# Reading an antibody interface on GspK

The surface this antibody Fv covers on general secretion pathway protein GspK from Ramlibacter spans helices, strands and their connecting loops. It combines small, partly nonpolar side chains with several acidic ones.

Target, possibly a single domain of the protein: MKIEVIGHVQNSSIPAGFPVCTELTPSNVGNMSARILAVMSATPQASSSDIRSLIAARFEKRYENLEDFAGKLQFLVGTGHLQEEEGMFAVTEKGASLVTWINSARPQMLERSTSANAGDVPH

Starting Fv: VH: EVQLEESGGGLVTPGGSLRLSCAASGYTSSSPAMSWVRQTPEKRLEWVAFILRGSRLQSYPDTVKGRFTISRDDAKNTLYLQMSSLQSEDTAMYYCTRELSLNKIYWGRGTTLTVSS VL: QAVVTQESALTTSPGETVTLTCRSSTGVPLWWTAANWVQEKPDHLFTGLIGAIDTRYAGVPVRFSGSLIGGKAALTITGAQTEDEAIYFCALFHNFKWVFGGGTKLTVL

Here is the predicted structure of the unmutated complex.
């Protein structure tokens, strides 16, 4: 994986020098991104609110900060793991492949969990 | 309410070609994903093609890949299935489907394809 | 690839509760997929019942409900009626592919 350090990704508030991974892997993907891609690999398309509902049903996790959630969706569009048209999202082949890879390398990341100790990585 | 009406089915000899059409009536502010699904004489349902809005992504099972092409004309609200190199096992009732948020699928009434010598 | 398995046939009586199940041969993809339930009635009439696991389509009677039970998708009919006699298919979407089960013929006597 190639890592580039730039000052900003999807949000001008990201500190300078923060790593921005141009390729997501099971070792660097955050829980929110993984859960989004997991539900989207099983859904032809969905709105942002539907994606949150699917995650709540599948993972028992509620993402209530709507700005953070919207930012993550745009991040995944920017990295090529999601595609978006008129507020409707679908997974790309790249996104679906990453889900398969996560399931093989870190399947516990995709298990149902209500634990507060499940940490998100920056991606 | 969106209605789906398939047409273009008929009798074809093995090796032949045929194009199915599916007219959608009604209005939606965003075009959904669409598919072709067939029901064989043995009553099995088999998916045969999937297309996202704007023809951005298509997929096919291995059984039809290279022989079938799904396409859509959003200006006419019409879905197509171009079939070539038809074989007897392609004999089925063909349905178009419209797929909405939360995996809701709406079905047409179907059109019959018979491949027979 | 994935094989989706359903009971081939079930029999119930009016007023009874019956549950149909649907599982994938590759277990793990199933909990990511939203199982769809579709009813087929005579003359090739296909009607969607349940979307993403438990999402009922508009106009579908409340006696139809969807759930996940023991790693299987389930369709429950609470208080079956004679018009519920039909073939019920489950469908899973995964990685741009739909996979259908073999269908369960429900008889209501």
């Amino acid at each position: 994986m190639k890592i580039e350090v730039i000052g900003h990704v999807q949000n001008s508030s990201i500190p300078a020098g923060f790593p921005v991974c141009t390729e997501l892997t099971p070792s660097n993907v955050g829980n929110m991104s993984a859960r989004i891609l997991a539900v989207m690999s099983a859904t032809p398309q969905a709105s942002s609110s539907d994606i949150r509902s699917l995650i709540a049903a599948r993972f028992e996790k509620r993402y209530e900060n709507l700005e953070d959630f919207a930012g993550k969706l745009q991040f995944l569009v920017g990295t090529g793991h999601l595609q978006e048209e008129e507020g409707m999202f679908a997974v790309t082949e790249k996104g679906a492949s990453l889900v398969t890879w996560i399931n093989s390398a870190r399947p516990q990341m995709l298990e149902r969990s209500t634990s507060a100790n499940a940490g998100d990585v920056p991606h | 309410e969106v209605q789906l009406e398939e047409s273009g089915g008929g009798l074809v000899t093995p090796g032949g070609s045929l194009r199915l059409s599916c007219a959608a009536s009604g209005y939606t502010s965003s075009s959904p994903a669409m598919s072709w699904v067939r029901q064989t004489p043995e009553k099995r349902l088999e998916w045969v093609a999937f297309i996202l809005r704007g023809s951005r992504l298509q997929s096919y099972p291995d059984t039809v890949k290279g022989r079938f092409t799904i396409s859509r004309d959003d200006a006419k609200n019409t879905l197509y299935l171009q079939m070539s190199s038809l074989q007897s096992e392609d004999t089925a009732m063909y349905y178009c489907t419209r797929e909405l948020s939360l995996n809701k699928i709406y079905w047409g009434r179907g059109t019959t394809l018979t491949v027979s010598s | 690839q994935a094989v989706v398995t359903q009971e081939s046939a079930l029999t119930t009586s009016p007023g009874e509760t019956v549950t149909l199940t649907c599982r994938s041969s590759t277990g793990v993809p199933l909990w990511w997929t939203a199982a769809n339930w579709v009813q087929e009635k005579p003359d090739h009439l296909f009607t969607g019942l349940i979307g993403a696991i438990d999402t009922r389509y508009a106009g579908v009677p409340v006696r139809f409900s969807g759930s996940l039970i023991g790693g299987k998708a389930a369709l429950t009919i609470t208080g079956a009626q004679t018009e519920d006699e039909a073939i019920y298919f489950c469908a899973l979407f995964h990685n741009f592919k739909w996979v259908f089960g073999g269908g369960t013929k429900l008889t209501v006597l």

All structures and outcomes here are computed, not measured. Numbering is sequential along each chain and follows no antibody scheme. Each variant is compared with the parent, the best design so far.

## 1. Light N95V

Light N95 makes a backbone-to-backbone hydrogen bond with target S41. With valine, predicted binding is unchanged, and the parent stays. The bond survives and valine packs against target A96, but light F96 loses target E93 and A96, perhaps cancelling the gain.

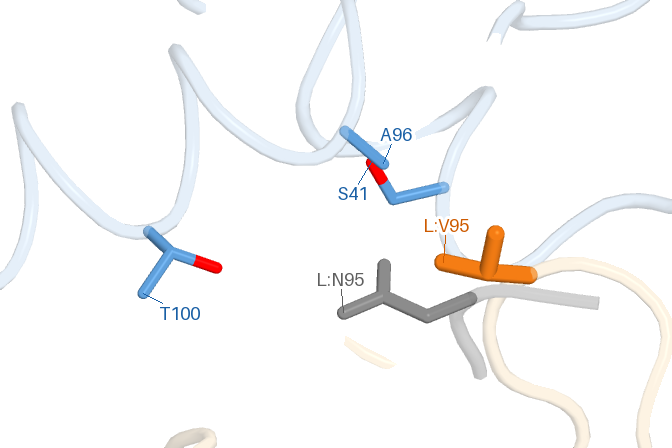
Light N95V beside target S41, A96 and T100, with the old side chain gray, the new one orange and target residues blue. Throughout, dashed lines are the polar contacts of just the one model drawn; a bond that most other predictions lack is treated as absent in the text.

## 2. Heavy G54R/E99Q

Heavy G54 has no steady contact, and heavy E99 grazes target P44 and Q45. Predicted affinity is higher, and this variant becomes the parent. Arginine packs on target E85 and glutamine on P44, while light W31 gains target R58. Both changes make the binder more positive, which plausibly suits the acidic patch, but their contributions are not separated here.

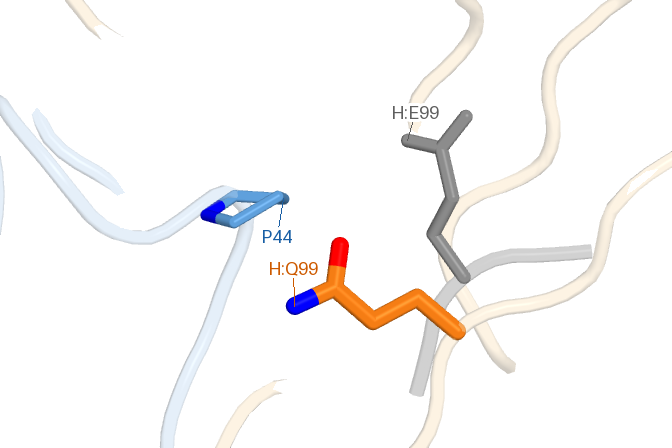
Heavy E99Q beside target P44.

## 3. Heavy L52F/N103D

Heavy L52 rests on target A90, while heavy N103 has no steady partner in this parent. The variant is predicted to bind more weakly and is dropped. Phenylalanine spreads over target Q45, M88, F89 and A90, aspartate finds no partner, and heavy Q99 loses target P44. The ring may shift the fit, or the added negative charge may be unwelcome.

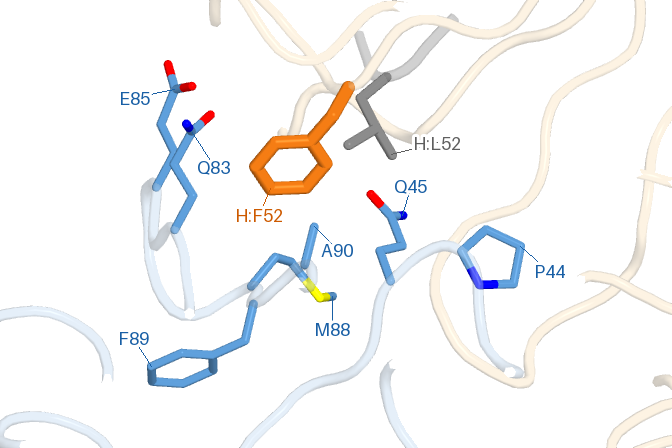
Heavy L52F with target Q45, M88, F89, A90 and their neighbors.

## 4. Heavy L52N/L57R

Heavy L52 packs on target A90, and heavy L57 brushes target Q83. Predicted binding is greatly reduced, so the parent stands. Asparagine holds no steady contact, and arginine still only skims Q83. Giving up nonpolar packing without gaining a polar bond is a likely cost.

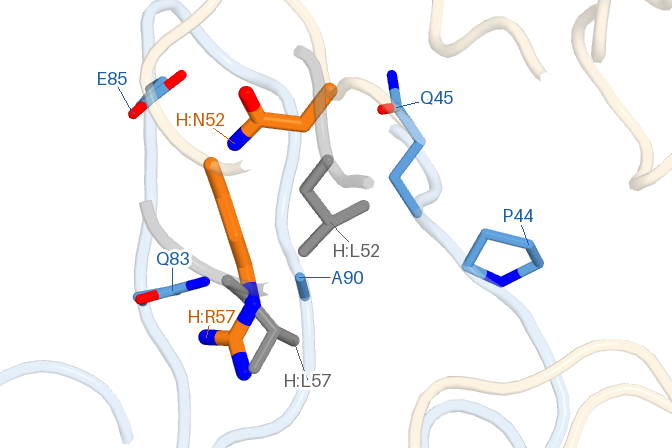
Heavy L52N/L57R near target Q83, E85 and A90.

## 5. Heavy L102Y, light H94L

Heavy L102 lies against target D50, and light H94 lightly touches target S41 and A42. Predicted affinity is much lower, and neither change is kept. Tyrosine packs on target T43, D50 and L54, and leucine on S41 and A42. These fuller contacts do not explain the loss.

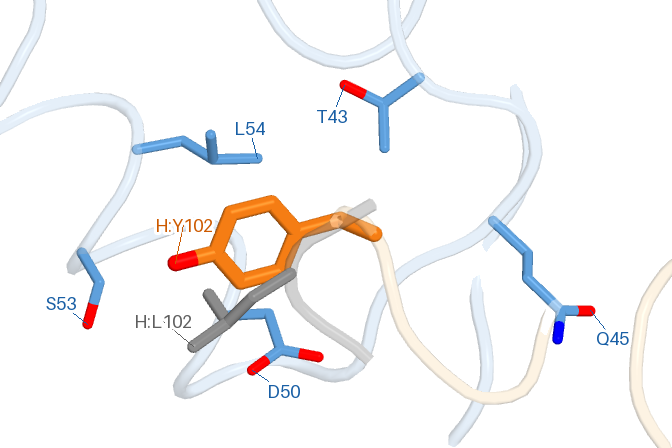
Heavy L102Y with target T43, D50 and L54.

## 6. Heavy P32N, light F93L

Heavy P32 grazes target Q45, while light F93 covers target A42, T43 and P44. This pair is predicted to bind far more weakly and is discarded. The Fv cannot be placed reliably on the target. Losing either the flat ring or proline's backbone restraint could be responsible.

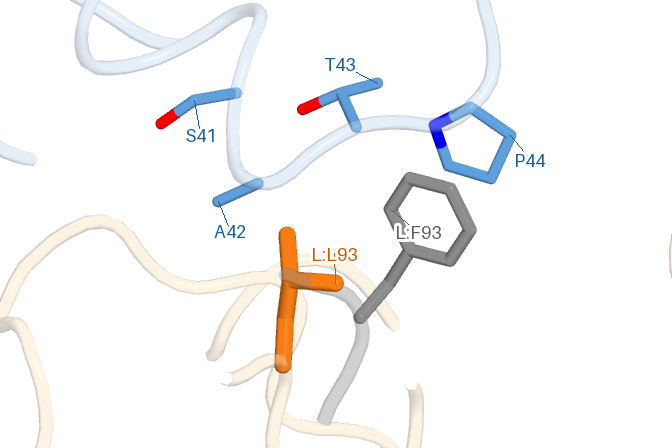
Light F93L, laid onto the earlier design's pose, beside target S41 to P44.

## 7. Light W31E/A52L

Light W31 packs against target R58, F59, L110, E111 and R112, and light A52 just reaches target L54 and R58. Predicted binding is reduced, and the parent remains. Leucine now packs on L54, but glutamate only brushes target A42. The lost tryptophan surface probably outweighs the new packing.

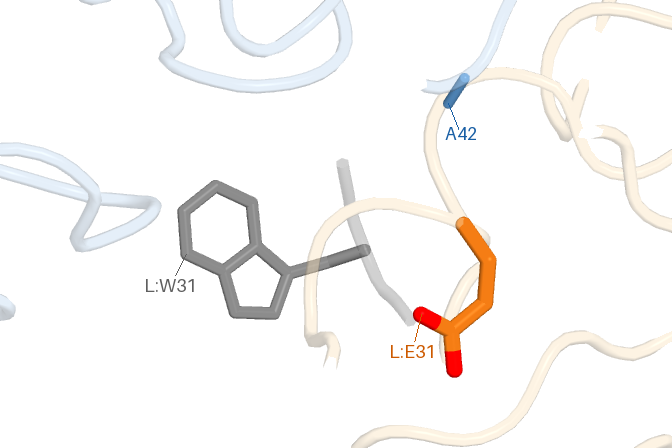
Light W31E near target A42, with the old binder laid onto the new pose.

## 8. Heavy L102K, light F93H

Heavy L102 contacts target D50, and light F93 sits on target A42 to P44. Predicted affinity is far lower, so both changes are dropped. No dependable pose emerges, leaving no evidence that lysine pairs with D50. Both changes make nonpolar contacts more polar, and either may disrupt packing.

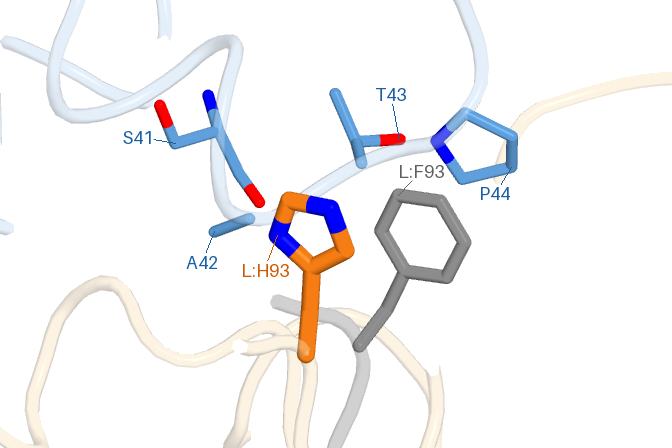
Light F93H beside target S41 to P44.

## 9. Heavy R54G

Heavy R54 packs on target E85, and this change restores the starting glycine. The variant is predicted to bind much more weakly, so arginine stays. Glycine has no steady contact. This lone reversal shows that R54 matters in this parent, probably through its reach and positive charge beside target E85 and E86.

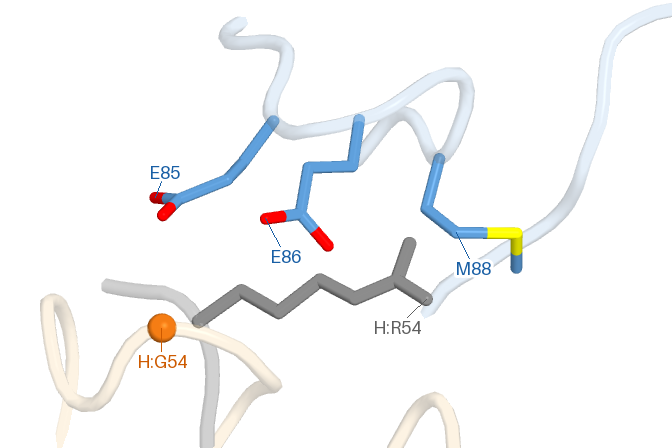
Heavy R54G near target E85, E86 and M88.

## 10. Heavy F50V, light W31Y

Heavy F50 rests on target P44, and light W31 covers the patch around target R58, F59 and L110. Predicted binding is sharply reduced, and the parent is retained. The pose is too uncertain to assign contacts. Shrinking side chains at separate sites may remove too much packing, though neither change can be singled out.

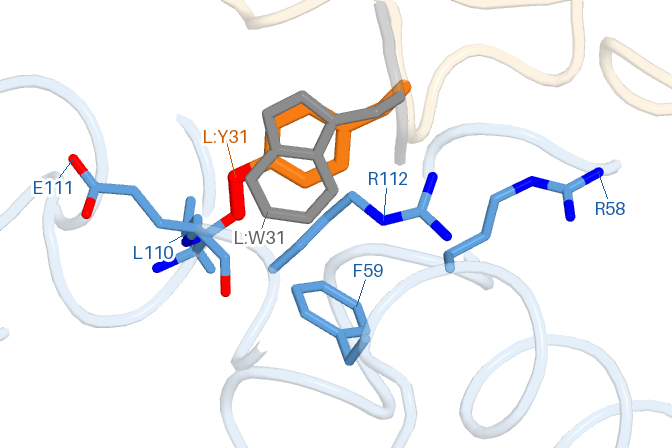
Light W31Y with target R58, F59, L110, E111 and R112.

## 11. Light F93Y/H94Y

Light F93 packs on target A42 to P44, while light H94 skims target S41 and A42. Predicted binding is improved, making this the new parent. Light Y93 preserves the ring's contacts, and light Y94 packs on S41 and A42. Elsewhere, heavy R54 gains a salt bridge to target E86, and the light T33 backbone bonds to target R58. Broad rings seem to suit this stretch, although the credit belongs to the pair.

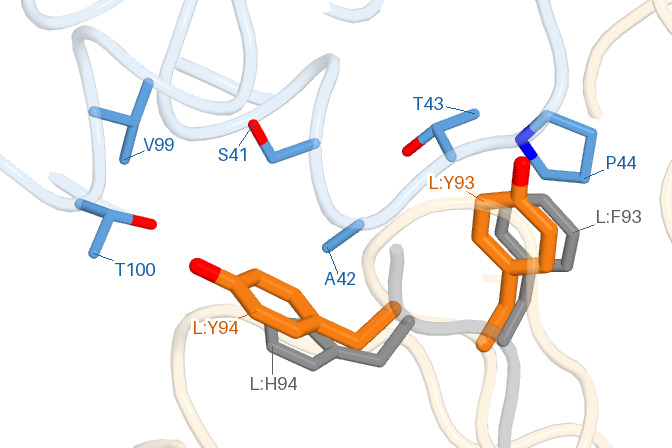
Light F93Y/H94Y beside target S41 to P44, with the old binder laid onto the new pose.

## 12. Heavy S30K/F50I

Heavy S30 lacks a steady contact, and heavy F50 packs on target P44. Predicted affinity is about the same, so the parent stays. Lysine only grazes target E86 and M88, while isoleucine maintains the P44 contact. Heavy R53 and R54 gain salt bridges to target E85 without net benefit. A sizeable aliphatic side chain apparently can serve at heavy 50.

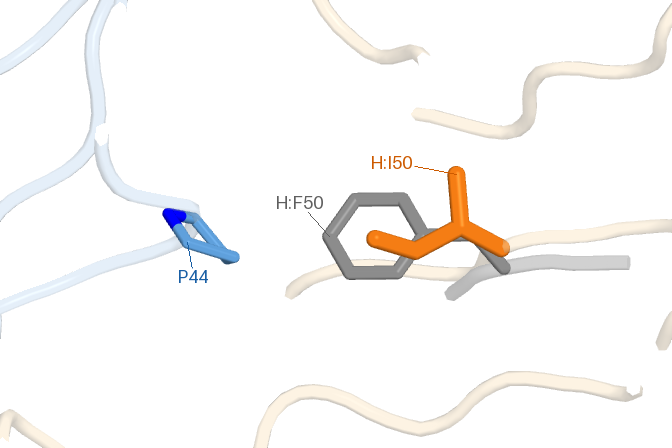
Heavy F50I against target P44.

## 13. Heavy S59M

Heavy S59 makes no steady contact with the target. With methionine, predicted binding is greatly reduced, and serine is kept. Methionine just reaches target E93, and light T33 loses its bond to target R58. Crowding is possible, but the contacts do not account for so large a drop.

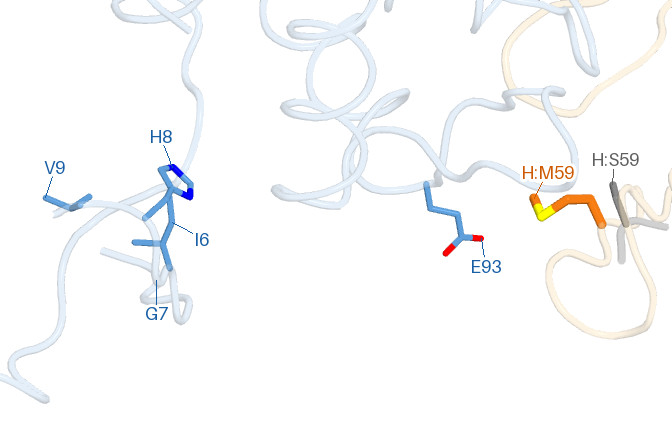
Heavy S59M near target I6 to V9 and E93.

## 14. Light L30A

Light L30 only brushes target R58. Predicted binding is essentially unchanged, and the parent is retained. Alanine has no steady contact, suggesting that the leucine contributes little. The bond from light T33 to R58 disappears here too, so its loss need not be costly.

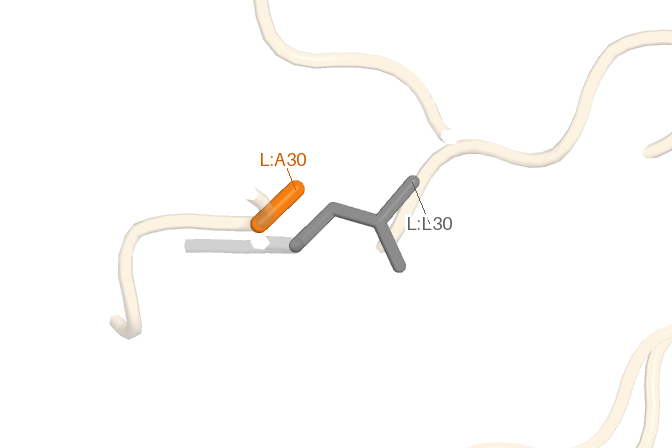
Light L30A, with no target residue close enough to draw.

## 15. Heavy S101Y, light Y93I

Heavy S101 has no steady partner in this parent, and light Y93 covers target A42 to P44. The variant is predicted to bind far more weakly and is set aside. Its placement on the target is uncertain. Isoleucine may be a poor substitute for the flat ring, or the new tyrosine may crowd the interface.

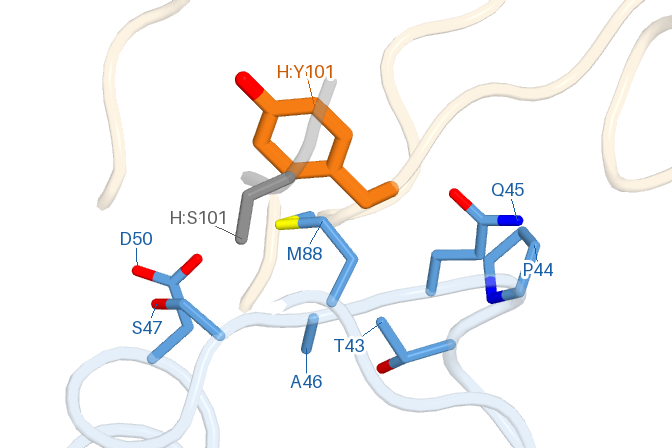
Heavy S101Y near target T43 to S47, D50 and M88.

## 16. Light F96L

Light F96 packs on target V91, T92, E93 and A96. With leucine, predicted affinity is much lower, so phenylalanine remains. Leucine holds only E93, and light Y94 loses target A42. The full ring is probably needed to span this site and support the surrounding loop.

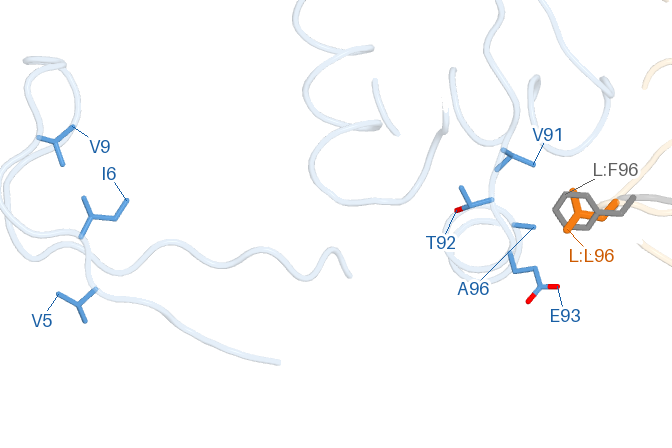
Light F96L with target V91, T92, E93 and A96.

## 17. Light N95Q

Light N95 bonds backbone to backbone with target S41. The glutamine variant is predicted to bind more tightly and becomes the parent. It keeps that bond, packs on target S41 and A96, and adds hydrogen bonds to S41, T100 and the A96 backbone. The extra methylene likely brings its amide within reach of these partners, offering bonds that valine's side chain cannot make.

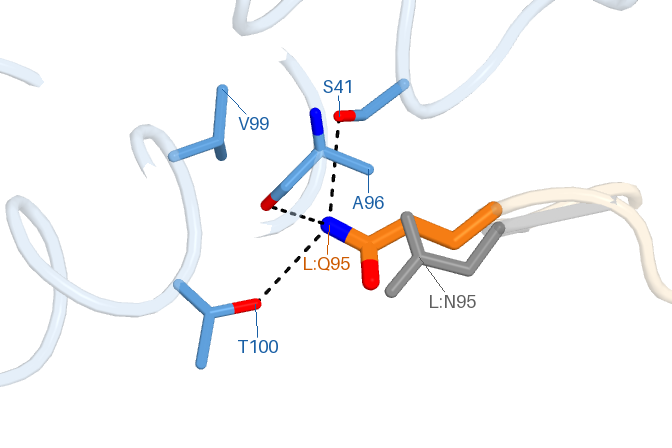
Light N95Q with target S41, A96, V99 and T100.

## What the target asks of a binder

Variant 17 is the best design overall, carrying heavy G54R/E99Q and light F93Y/H94Y/N95Q. Its modelled interface is confident, and its predicted affinity is much higher than that of the starting Fv.

Final Fv: VH: EVQLEESGGGLVTPGGSLRLSCAASGYTSSSPAMSWVRQTPEKRLEWVAFILRRSRLQSYPDTVKGRFTISRDDAKNTLYLQMSSLQSEDTAMYYCTRQLSLNKIYWGRGTTLTVSS VL: QAVVTQESALTTSPGETVTLTCRSSTGVPLWWTAANWVQEKPDHLFTGLIGAIDTRYAGVPVRFSGSLIGGKAALTITGAQTEDEAIYFCALYYQFKWVFGGGTKLTVL

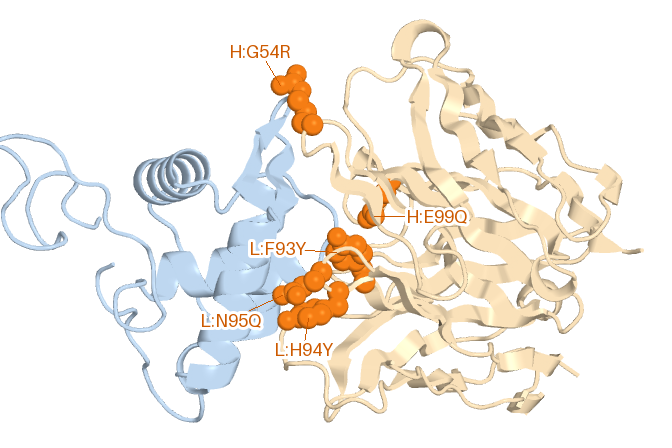
The final complex, with the target pale blue, the binder pale orange and side chains that differ from the start as orange spheres.

The predictions favor broad packing over target S41 to P44, supplied by tyrosines at light 93 and 94, light W98, and a large nonpolar residue at heavy 50. Single changes give the clearest support to arginine at heavy 54 beside target E85, glutamine at light 95 bonding to target S41, A96 and T100, and phenylalanine at light 96 spanning target V91 to E93 and A96.

Paired changes suggest, less firmly, keeping light W31 against target R58, F59 and L110, leucine at heavy 52, and heavy L102 against target D50 and L54.

The predictions disfavor removing heavy R54, shrinking light F96 or placing methionine at heavy 59. Replacing the six-membered ring at light 93 also looks risky, though every such variant carries a second change. Bulk added merely to touch more of the target is no guarantee of higher predicted affinity.